# A nanobody against a Flavobacterium DUF4365 protein

The target is a DUF4365 domain-containing protein from Flavobacterium, possibly just one domain of it.

Target sequence: MTNRNPNIKTEFQGVRFVQGVVQDNHSIFQNLSRENDQGNDCYIEFVRNGLATNYGIFVQIKSGDSYKDSLGYKFTADKAHLEYWNQGLNLTVGIVFDPEIKKAFWVDVTSYLTSRPDIFTQSYHTIRVDKANEFSEATFPAFIEYCFSFRQLFSSYEKFGRALEWFANIDNSSMDILDKVST

The starting design is a 123-residue nanobody (VHH), and the model cannot say with confidence where it sits on the target.

Starting sequence: QVQLQESGGGLVQAGGSLRLSCAASGQTFSILMMGWFRQAPGKEREFVALIFWISGSAYYADSVQGRFTISRDNAETTVYLQMNSLKPEDTAVYYCAAQDVSRGTYGYQYHYWGQGTQVTVSS

The predicted pose of the binder on its target:
Amino acid sequence: MTNRNPNIKTEFQGVRFVQGVVQDNHSIFQNLSRENDQGNDCYIEFVRNGLATNYGIFVQIKSGDSYKDSLGYKFTADKAHLEYWNQGLNLTVGIVFDPEIKKAFWVDVTSYLTSRPDIFTQSYHTIRVDKANEFSEATFPAFIEYCFSFRQLFSSYEKFGRALEWFANIDNSSMDILDKVST
Amino acid sequence: QVQLQESGGGLVQAGGSLRLSCAASGQTFSILMMGWFRQAPGKEREFVALIFWISGSAYYADSVQGRFTISRDNAETTVYLQMNSLKPEDTAVYYCAAQDVSRGTYGYQYHYWGQGTQVTVSS
Repeated sequence: MTNRNPNIKTEFQGVRFVQGVVQDNHSIFQNLSRENDQGNDCYIEFVRNGLATNYGIFVQIKSGDSYKDSLGYKFTADKAHLEYWNQGLNLTVGIVFDPEIKKAFWVDVTSYLTSRPDIFTQSYHTIRVDKANEFSEATFPAFIEYCFSFRQLFSSYEKFGRALEWFANIDNSSMDILDKVST
Repeated sequence: QVQLQESGGGLVQAGGSLRLSCAASGQTFSILMMGWFRQAPGKEREFVALIFWISGSAYYADSVQGRFTISRDNAETTVYLQMNSLKPEDTAVYYCAAQDVSRGTYGYQYHYWGQGTQVTVSS
């Protein structure tokens, strides 16, 4: 038996917890495989009123004591992951699982990256995760509505931003003032 | 940015009703959700209700479930809180809040807050 990373057990606990929340609310949890350990851990497809919605989100799960400190929960990722998520059109959510209290907390990574273009010069970046963002069976219905509302708003931003780029063909450099338009 | 103005507070007898309004103005096109919070003297601010702007789906604190209704008027960018069967323990300053997805949401964080409106329920 060679070295086993003790965090592997903790990671599986976090993934199982998230899977349980999703399945207890009758939505679809799909594990994702990545050879280089980069990208997302799972894809959640939402089921509403017993009907598949064909809408889902990508999720990255962080588990263990290394994802909290004296200021609270943190979601840390390297530049390669941050760039990968920033290029996607789908909502990406980060989840921190605390195995000590067996609770999970989420952060909207997509919105964070849109609002913080300055961080892409860093090798690593830490996103603070608010304890008010509990990810649980009780909060999952509101979480679904957050994700659907984001999808509708994001689509509107894409249309608005493309219209401004069209009107400002000569002034494409001035699109900096529209910092909320697509990646 | 976005400005929020509450109205409709006042004094009401227990068992009565009030309707609070919150008008949002400014750059409101990226508002994802709006909510109501309240703070009684000497207590922490507590969640009352939220509504997701586009879908209209609403969620409530357990203490007000079945008595309060949050709703919206898309034409005026206004959110309402209909408060029925009021109790003395509902006495508080009620605050409207809004989340703007363009400001970097981290979940249920709110970026804009109104100044509050007083609701007093006498026994």

Nothing here is measured: every structure and every effect on binding is a computed estimate, presumably a sensible one. Each mutant is compared with the parent, the best design up to that point. Mutations are always in the nanobody, whose residues are numbered sequentially rather than by an antibody scheme.

## 1. V101L

Val101 lies in CDR3 and has no contacts we can trust, since the parent's placement is uncertain. Leucine lengthens it by one carbon.

Predicted affinity is lower, and the parent stays. The mutant also fails to settle on the target, so no contact explains the drop.

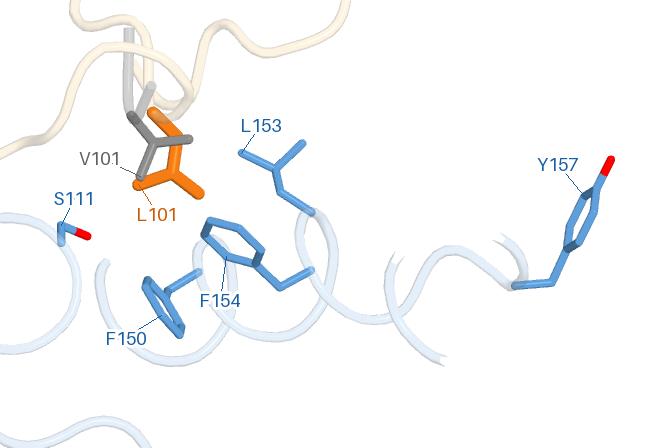
V101L near target Phe150, Leu153 and Tyr157, with the old side chain gray, the new one orange and the target's residues blue. These views use one predicted model apiece and draw its polar contacts as dashes; some don't hold up in repeat predictions, and the text doesn't count them.

## 2. L32V

The reverse exchange shortens Leu32 in CDR1, another residue with no dependable partners.

This mutant has lower predicted affinity and is set aside. Valine offers less hydrophobic reach, which may matter, but with neither complex well defined that remains a guess.

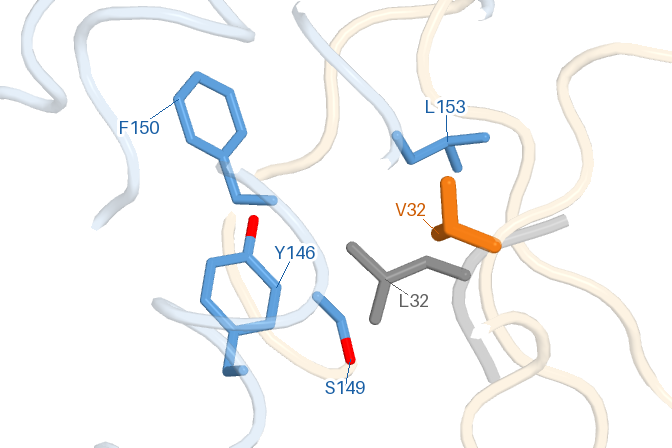
L32V with target Tyr146, Ser149, Phe150 and Leu153.

## 3. F29S

Phe29, also in CDR1 and without assignable contacts, trades its aromatic ring for a small polar side chain.

Predicted affinity is higher, and F29S is carried forward. The nanobody now takes a definite position, with Ser29 just grazing target Leu153. So faint a contact hardly explains the gain; removing the ring may instead let the loops arrange themselves better.

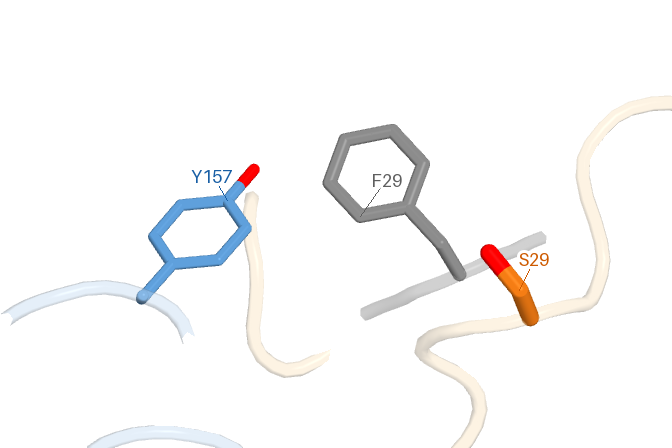
F29S with target Tyr157.

## 4. Y59I

In CDR2, Tyr59 rests against target Pro141 and Ala142, both in a helix, and hydrogen-bonds to the Pro141 backbone. Isoleucine substitutes a branched aliphatic group.

The result is a much lower predicted affinity, so tyrosine remains. The nanobody's placement becomes uncertain again. A flat ring can cover the small, exposed surfaces of proline and alanine, which a shorter, branched side chain probably cannot.

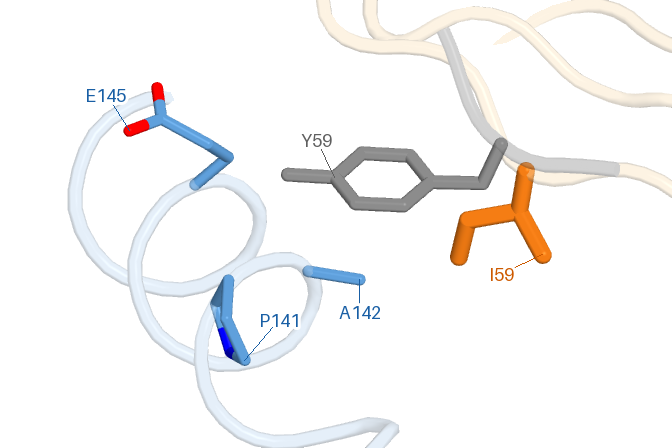
Y59I with target Pro141, Ala142 and Glu145.

## 5. S55Y

Ser55 in CDR2 makes a hydrogen bond to target Glu145. Tyrosine keeps a hydroxyl but sets it at the end of a large ring.

With higher predicted affinity, this mutant becomes the parent. Tyr55 lies against target Phe148, Ser149 and Gln152 and hydrogen-bonds to Gln152. Target Glu145 finds other partners, bonding to the nanobody's Ser57 and touching its Tyr59. The likely benefit is that more of the helix is covered while the glutamate still has a hydrogen bond.

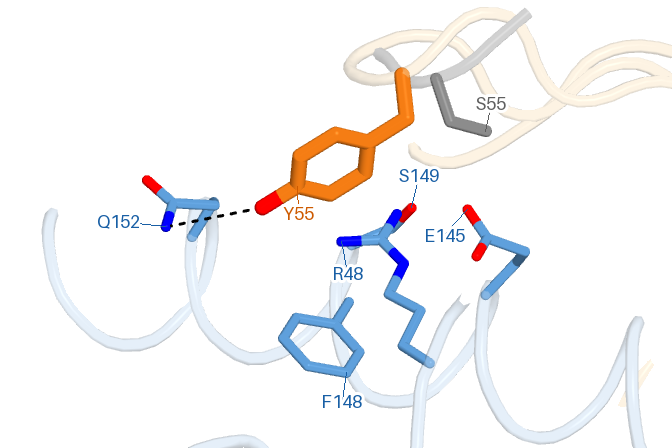
S55Y with target Arg48, Glu145, Phe148, Ser149 and Gln152.

## 6. Y59T

Tyr59 now contacts target Pro141, Ala142 and Glu145 and retains its bond to the Pro141 backbone. Threonine offers a hydroxyl on a much shorter side chain.

Predicted affinity falls, and the mutation is dropped. Thr59 only brushes target Ala142, apparently too short to span the patch that the ring covers.

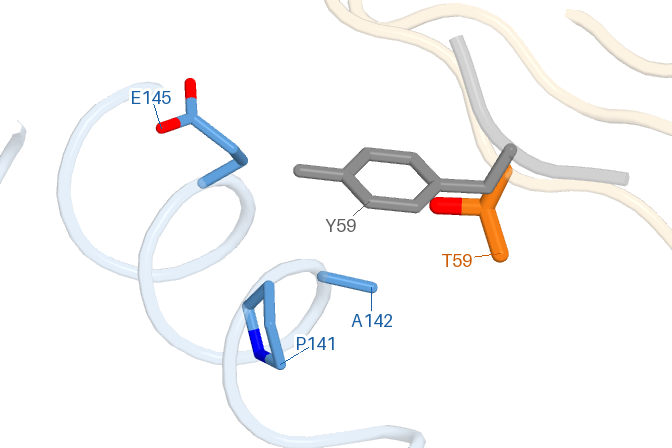
Y59T with target Pro141, Ala142 and Glu145.

## 7. Y106M

The nanobody's Tyr106, in CDR3, leans on target Ser111 and Tyr112, while its backbone hydrogen-bonds to target Asn133. Methionine is nonaromatic, long and flexible.

Predicted affinity is essentially unchanged, and the parent is kept. Met106 contacts target Val107 and Tyr112, and the backbone bond to Asn133 survives. In this parent, a pliable side chain seems able to make up for the ring by finding a somewhat different fit.

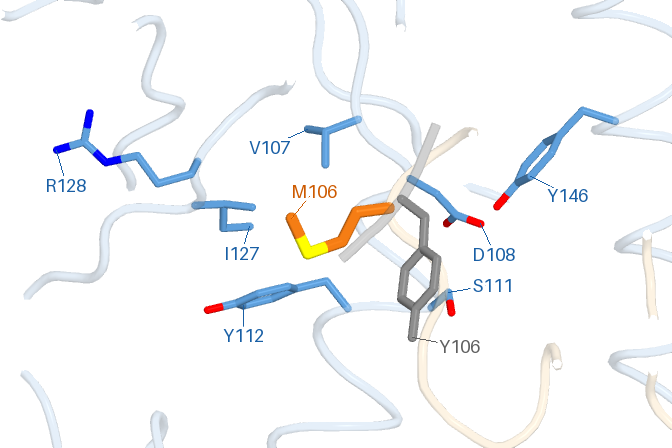
Y106M among target Val107, Asp108, Ser111 and Tyr112.

## 8. Y108D

The nanobody's Tyr108 sits against target Trp106 and Asn133. Its backbone bonds to Asn133 and its side chain to the backbone of target Phe143. Aspartate is short and negatively charged.

Predicted affinity is far lower, so Tyr108 stays. The model can no longer place the nanobody reliably. Aspartate probably lacks the reach for these side-chain contacts, and burying its charge beside a tryptophan would be costly.

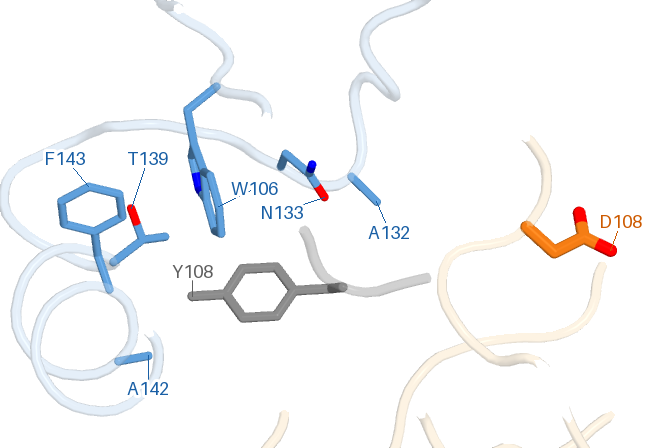
Y108D, laid onto the parent's pose, with target Trp106, Asn133, Ala142 and Phe143.

## 9. G107A

Gly107, between those two CDR3 tyrosines, lightly touches target Trp106, Asn133 and Tyr146. Alanine adds a single methyl group.

That methyl brings a much lower predicted affinity, and glycine is retained. No dependable binding position remains. There may be no room for a side chain, or the loop may need backbone angles that only glycine adopts easily.

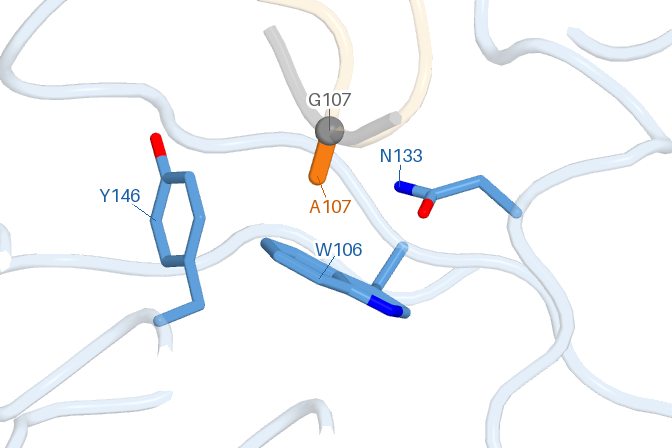
G107A with target Trp106, Asn133 and Tyr146.

## 10. Q99F

Gln99, near the start of CDR3, makes only glancing contact with target Tyr146. Phenylalanine puts a rigid ring in place of its polar amide.

Predicted affinity drops steeply, and the parent stands. The complex becomes ill defined. Losing so light a contact does not account for this; the ring may crowd the interface or disturb the shape of CDR3.

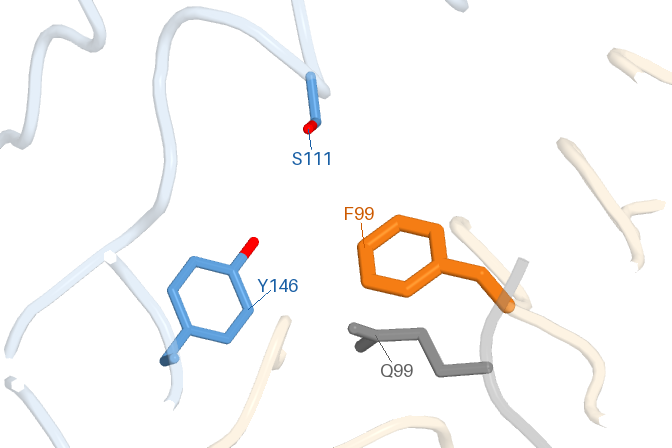
Q99F with target Ser111 and Tyr146.

## 11. Y59F

Tyr59 still covers target Pro141, Ala142 and Glu145 and bonds to the Pro141 backbone. Phenylalanine removes only its hydroxyl.

Predicted affinity is higher, making this the new parent. Phe59 touches the same residues without the hydrogen bond, which suggests that the ring is what counts. The contacts do not show why it improves on tyrosine, though the hydroxyl's bond may not repay the cost of shedding water.

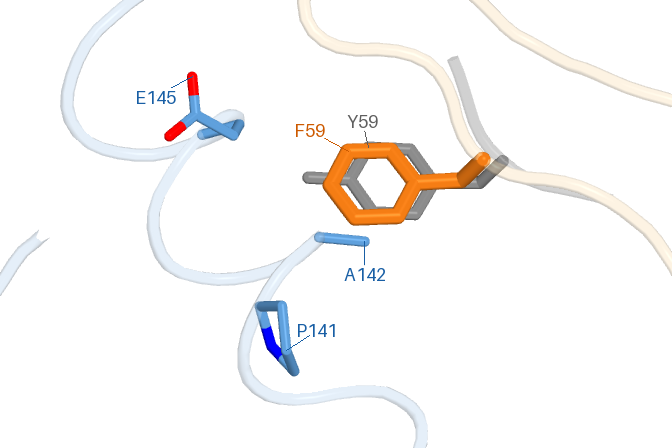
Y59F with target Pro141, Ala142 and Glu145.

## 12. F59L

Leucine now replaces the Phe59 ring that lies on target Pro141, Ala142 and Glu145, keeping the position hydrophobic.

The mutant's predicted affinity is far lower, so Phe59 is kept. As with isoleucine, the nanobody has no settled placement. Taken together, the substitutions here suggest that hydrophobicity is not enough and that the patch needs a ring's breadth and flatness.

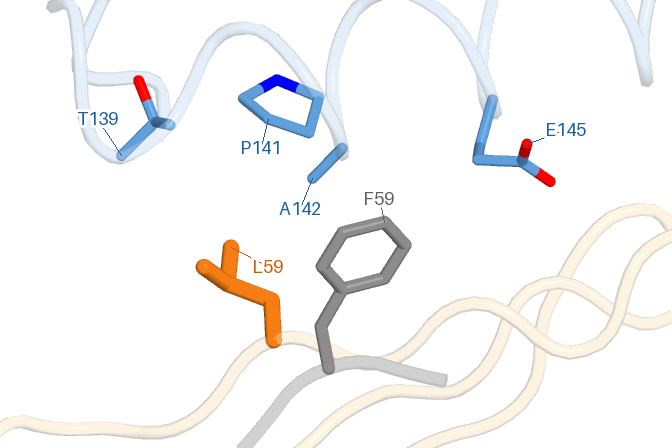
F59L with target Thr139, Pro141, Ala142 and Glu145.

## 13. W53R

Trp53 in CDR2 has no consistent contact with the target. Arginine replaces it with a long, positively charged side chain.

Predicted affinity rises, and W53R joins the parent. Arg53 itself only skims target Leu153, but CDR3 engages differently. The backbones of the nanobody's Tyr106 and Gly107 gain bonds to target Ser111 and Asn133 respectively, and its Tyr108 meets target Asp130. Meanwhile the nanobody's Phe52, Ile54 and Thr105 lose packing against target Ala142, Gln152 and Tyr146, in that order. The benefit is probably indirect, a shift in seating that favors the CDR3 hydrogen bonds.

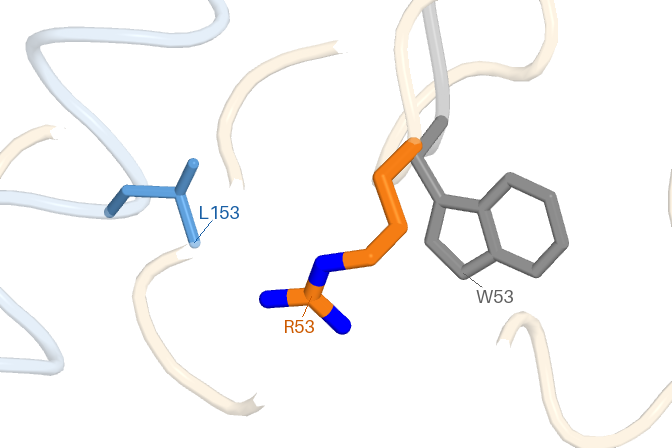
W53R with target Leu153.

## 14. R53H

Arg53, with its marginal contact to target Leu153, becomes histidine, a shorter and mostly neutral ring.

Much lower predicted affinity leaves arginine in place. His53 has no lasting target contact. The nanobody's Ile54 returns to target Gln152, and its Tyr108 to target Trp106 and Asn133. However, the backbone of its Tyr106 loses bonds to target Asp108 and Ser111, and Gly107 loses its bond to target Asn133. This partial reversal supports the idea that position 53 influences how CDR3 sits, though the contacts do not reveal how.

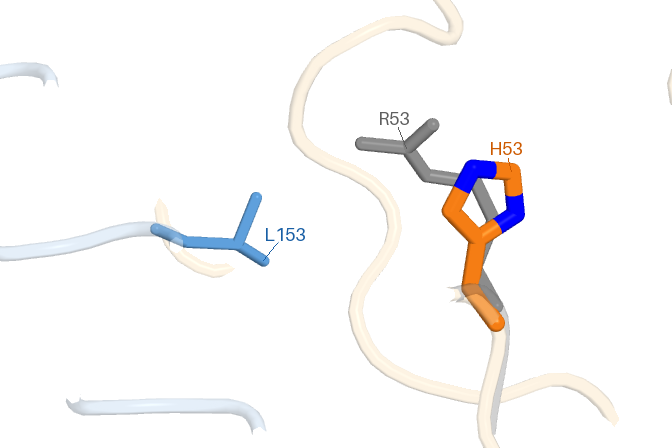
R53H with target Leu153.

## 15. Y106L

The nanobody's Tyr106 now bonds through its backbone to target Ser111, Asn133 and the backbone of Asp108. Its ring rests on target Ser111 and Tyr112, and its hydroxyl bonds to target Ser115. Leucine is shorter and wholly nonpolar.

Predicted affinity is far lower, and the parent is retained. Leu106 touches target Val107 and Tyr112 and, of those bonds, keeps only the one to Asn133. The nanobody's Thr105 gains a bond to target Asp108, but its Gly107 loses the Asn133 bond and its Tyr108 leaves target Asp130.

Methionine made the same contacts as leucine at no apparent cost, but in an earlier parent. Tyrosine probably has more to lose in the present arrangement, although leucine's branched shape may also fit less well.

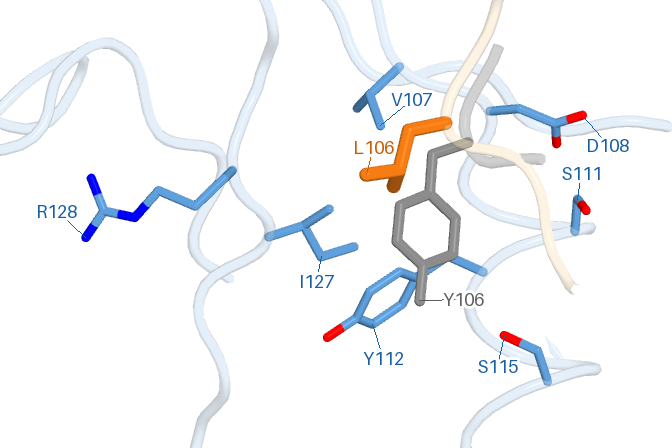
Y106L among target Val107, Asp108, Ser111, Tyr112 and Ser115.

## The final design

The best design combines F29S, W53R, S55Y and Y59F. Its predicted affinity is far higher than that of the start, and its interface is modelled with confidence.

Final sequence: QVQLQESGGGLVQAGGSLRLSCAASGQTSSILMMGWFRQAPGKEREFVALIFRIYGSAFYADSVQGRFTISRDNAETTVYLQMNSLKPEDTAVYYCAAQDVSRGTYGYQYHYWGQGTQVTVSS

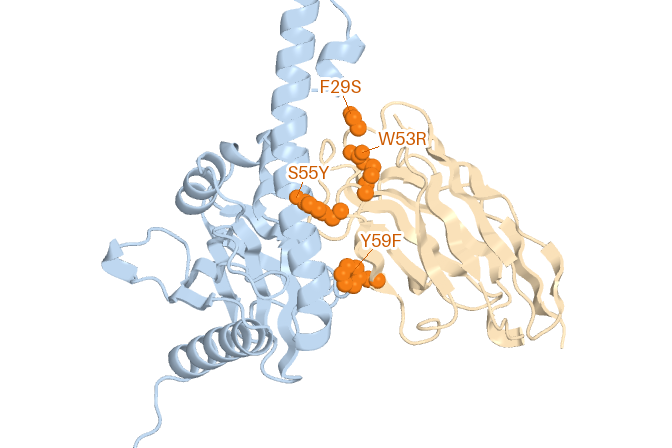
The final complex, with the target pale blue, the nanobody pale orange and the side chains that differ from the start as orange spheres.

## What this target wants

The predictions favor broad coverage of the target's helical surface from Pro141 to Leu153. In the nanobody, this means a ring at 59, preferably phenylalanine, tyrosine at 55, and Ser57 bonding to target Glu145. The nanobody's Leu32, Phe52, Ile54 and Val101 add hydrophobic contact, collectively covering target Tyr146, Phe150 and Leu153. Valine at 32 and leucine at 101 fare worse, though both were tried before the nanobody had a definite placement.

CDR3 supplies most of the hydrogen bonds, many through its backbone. Thr105, Tyr106, Gly107 and Tyr108 together engage target Asp108, Ser111, Ser115, Arg128, Asn133 and Tyr146. The predictions favor keeping that stretch intact, along with Ser29 and Arg53, which seem to help indirectly.

They disfavor the nonaromatic residues tried at 59, histidine at 53, phenylalanine at 99, leucine at 106, aspartate at 108, and even a methyl group at 107.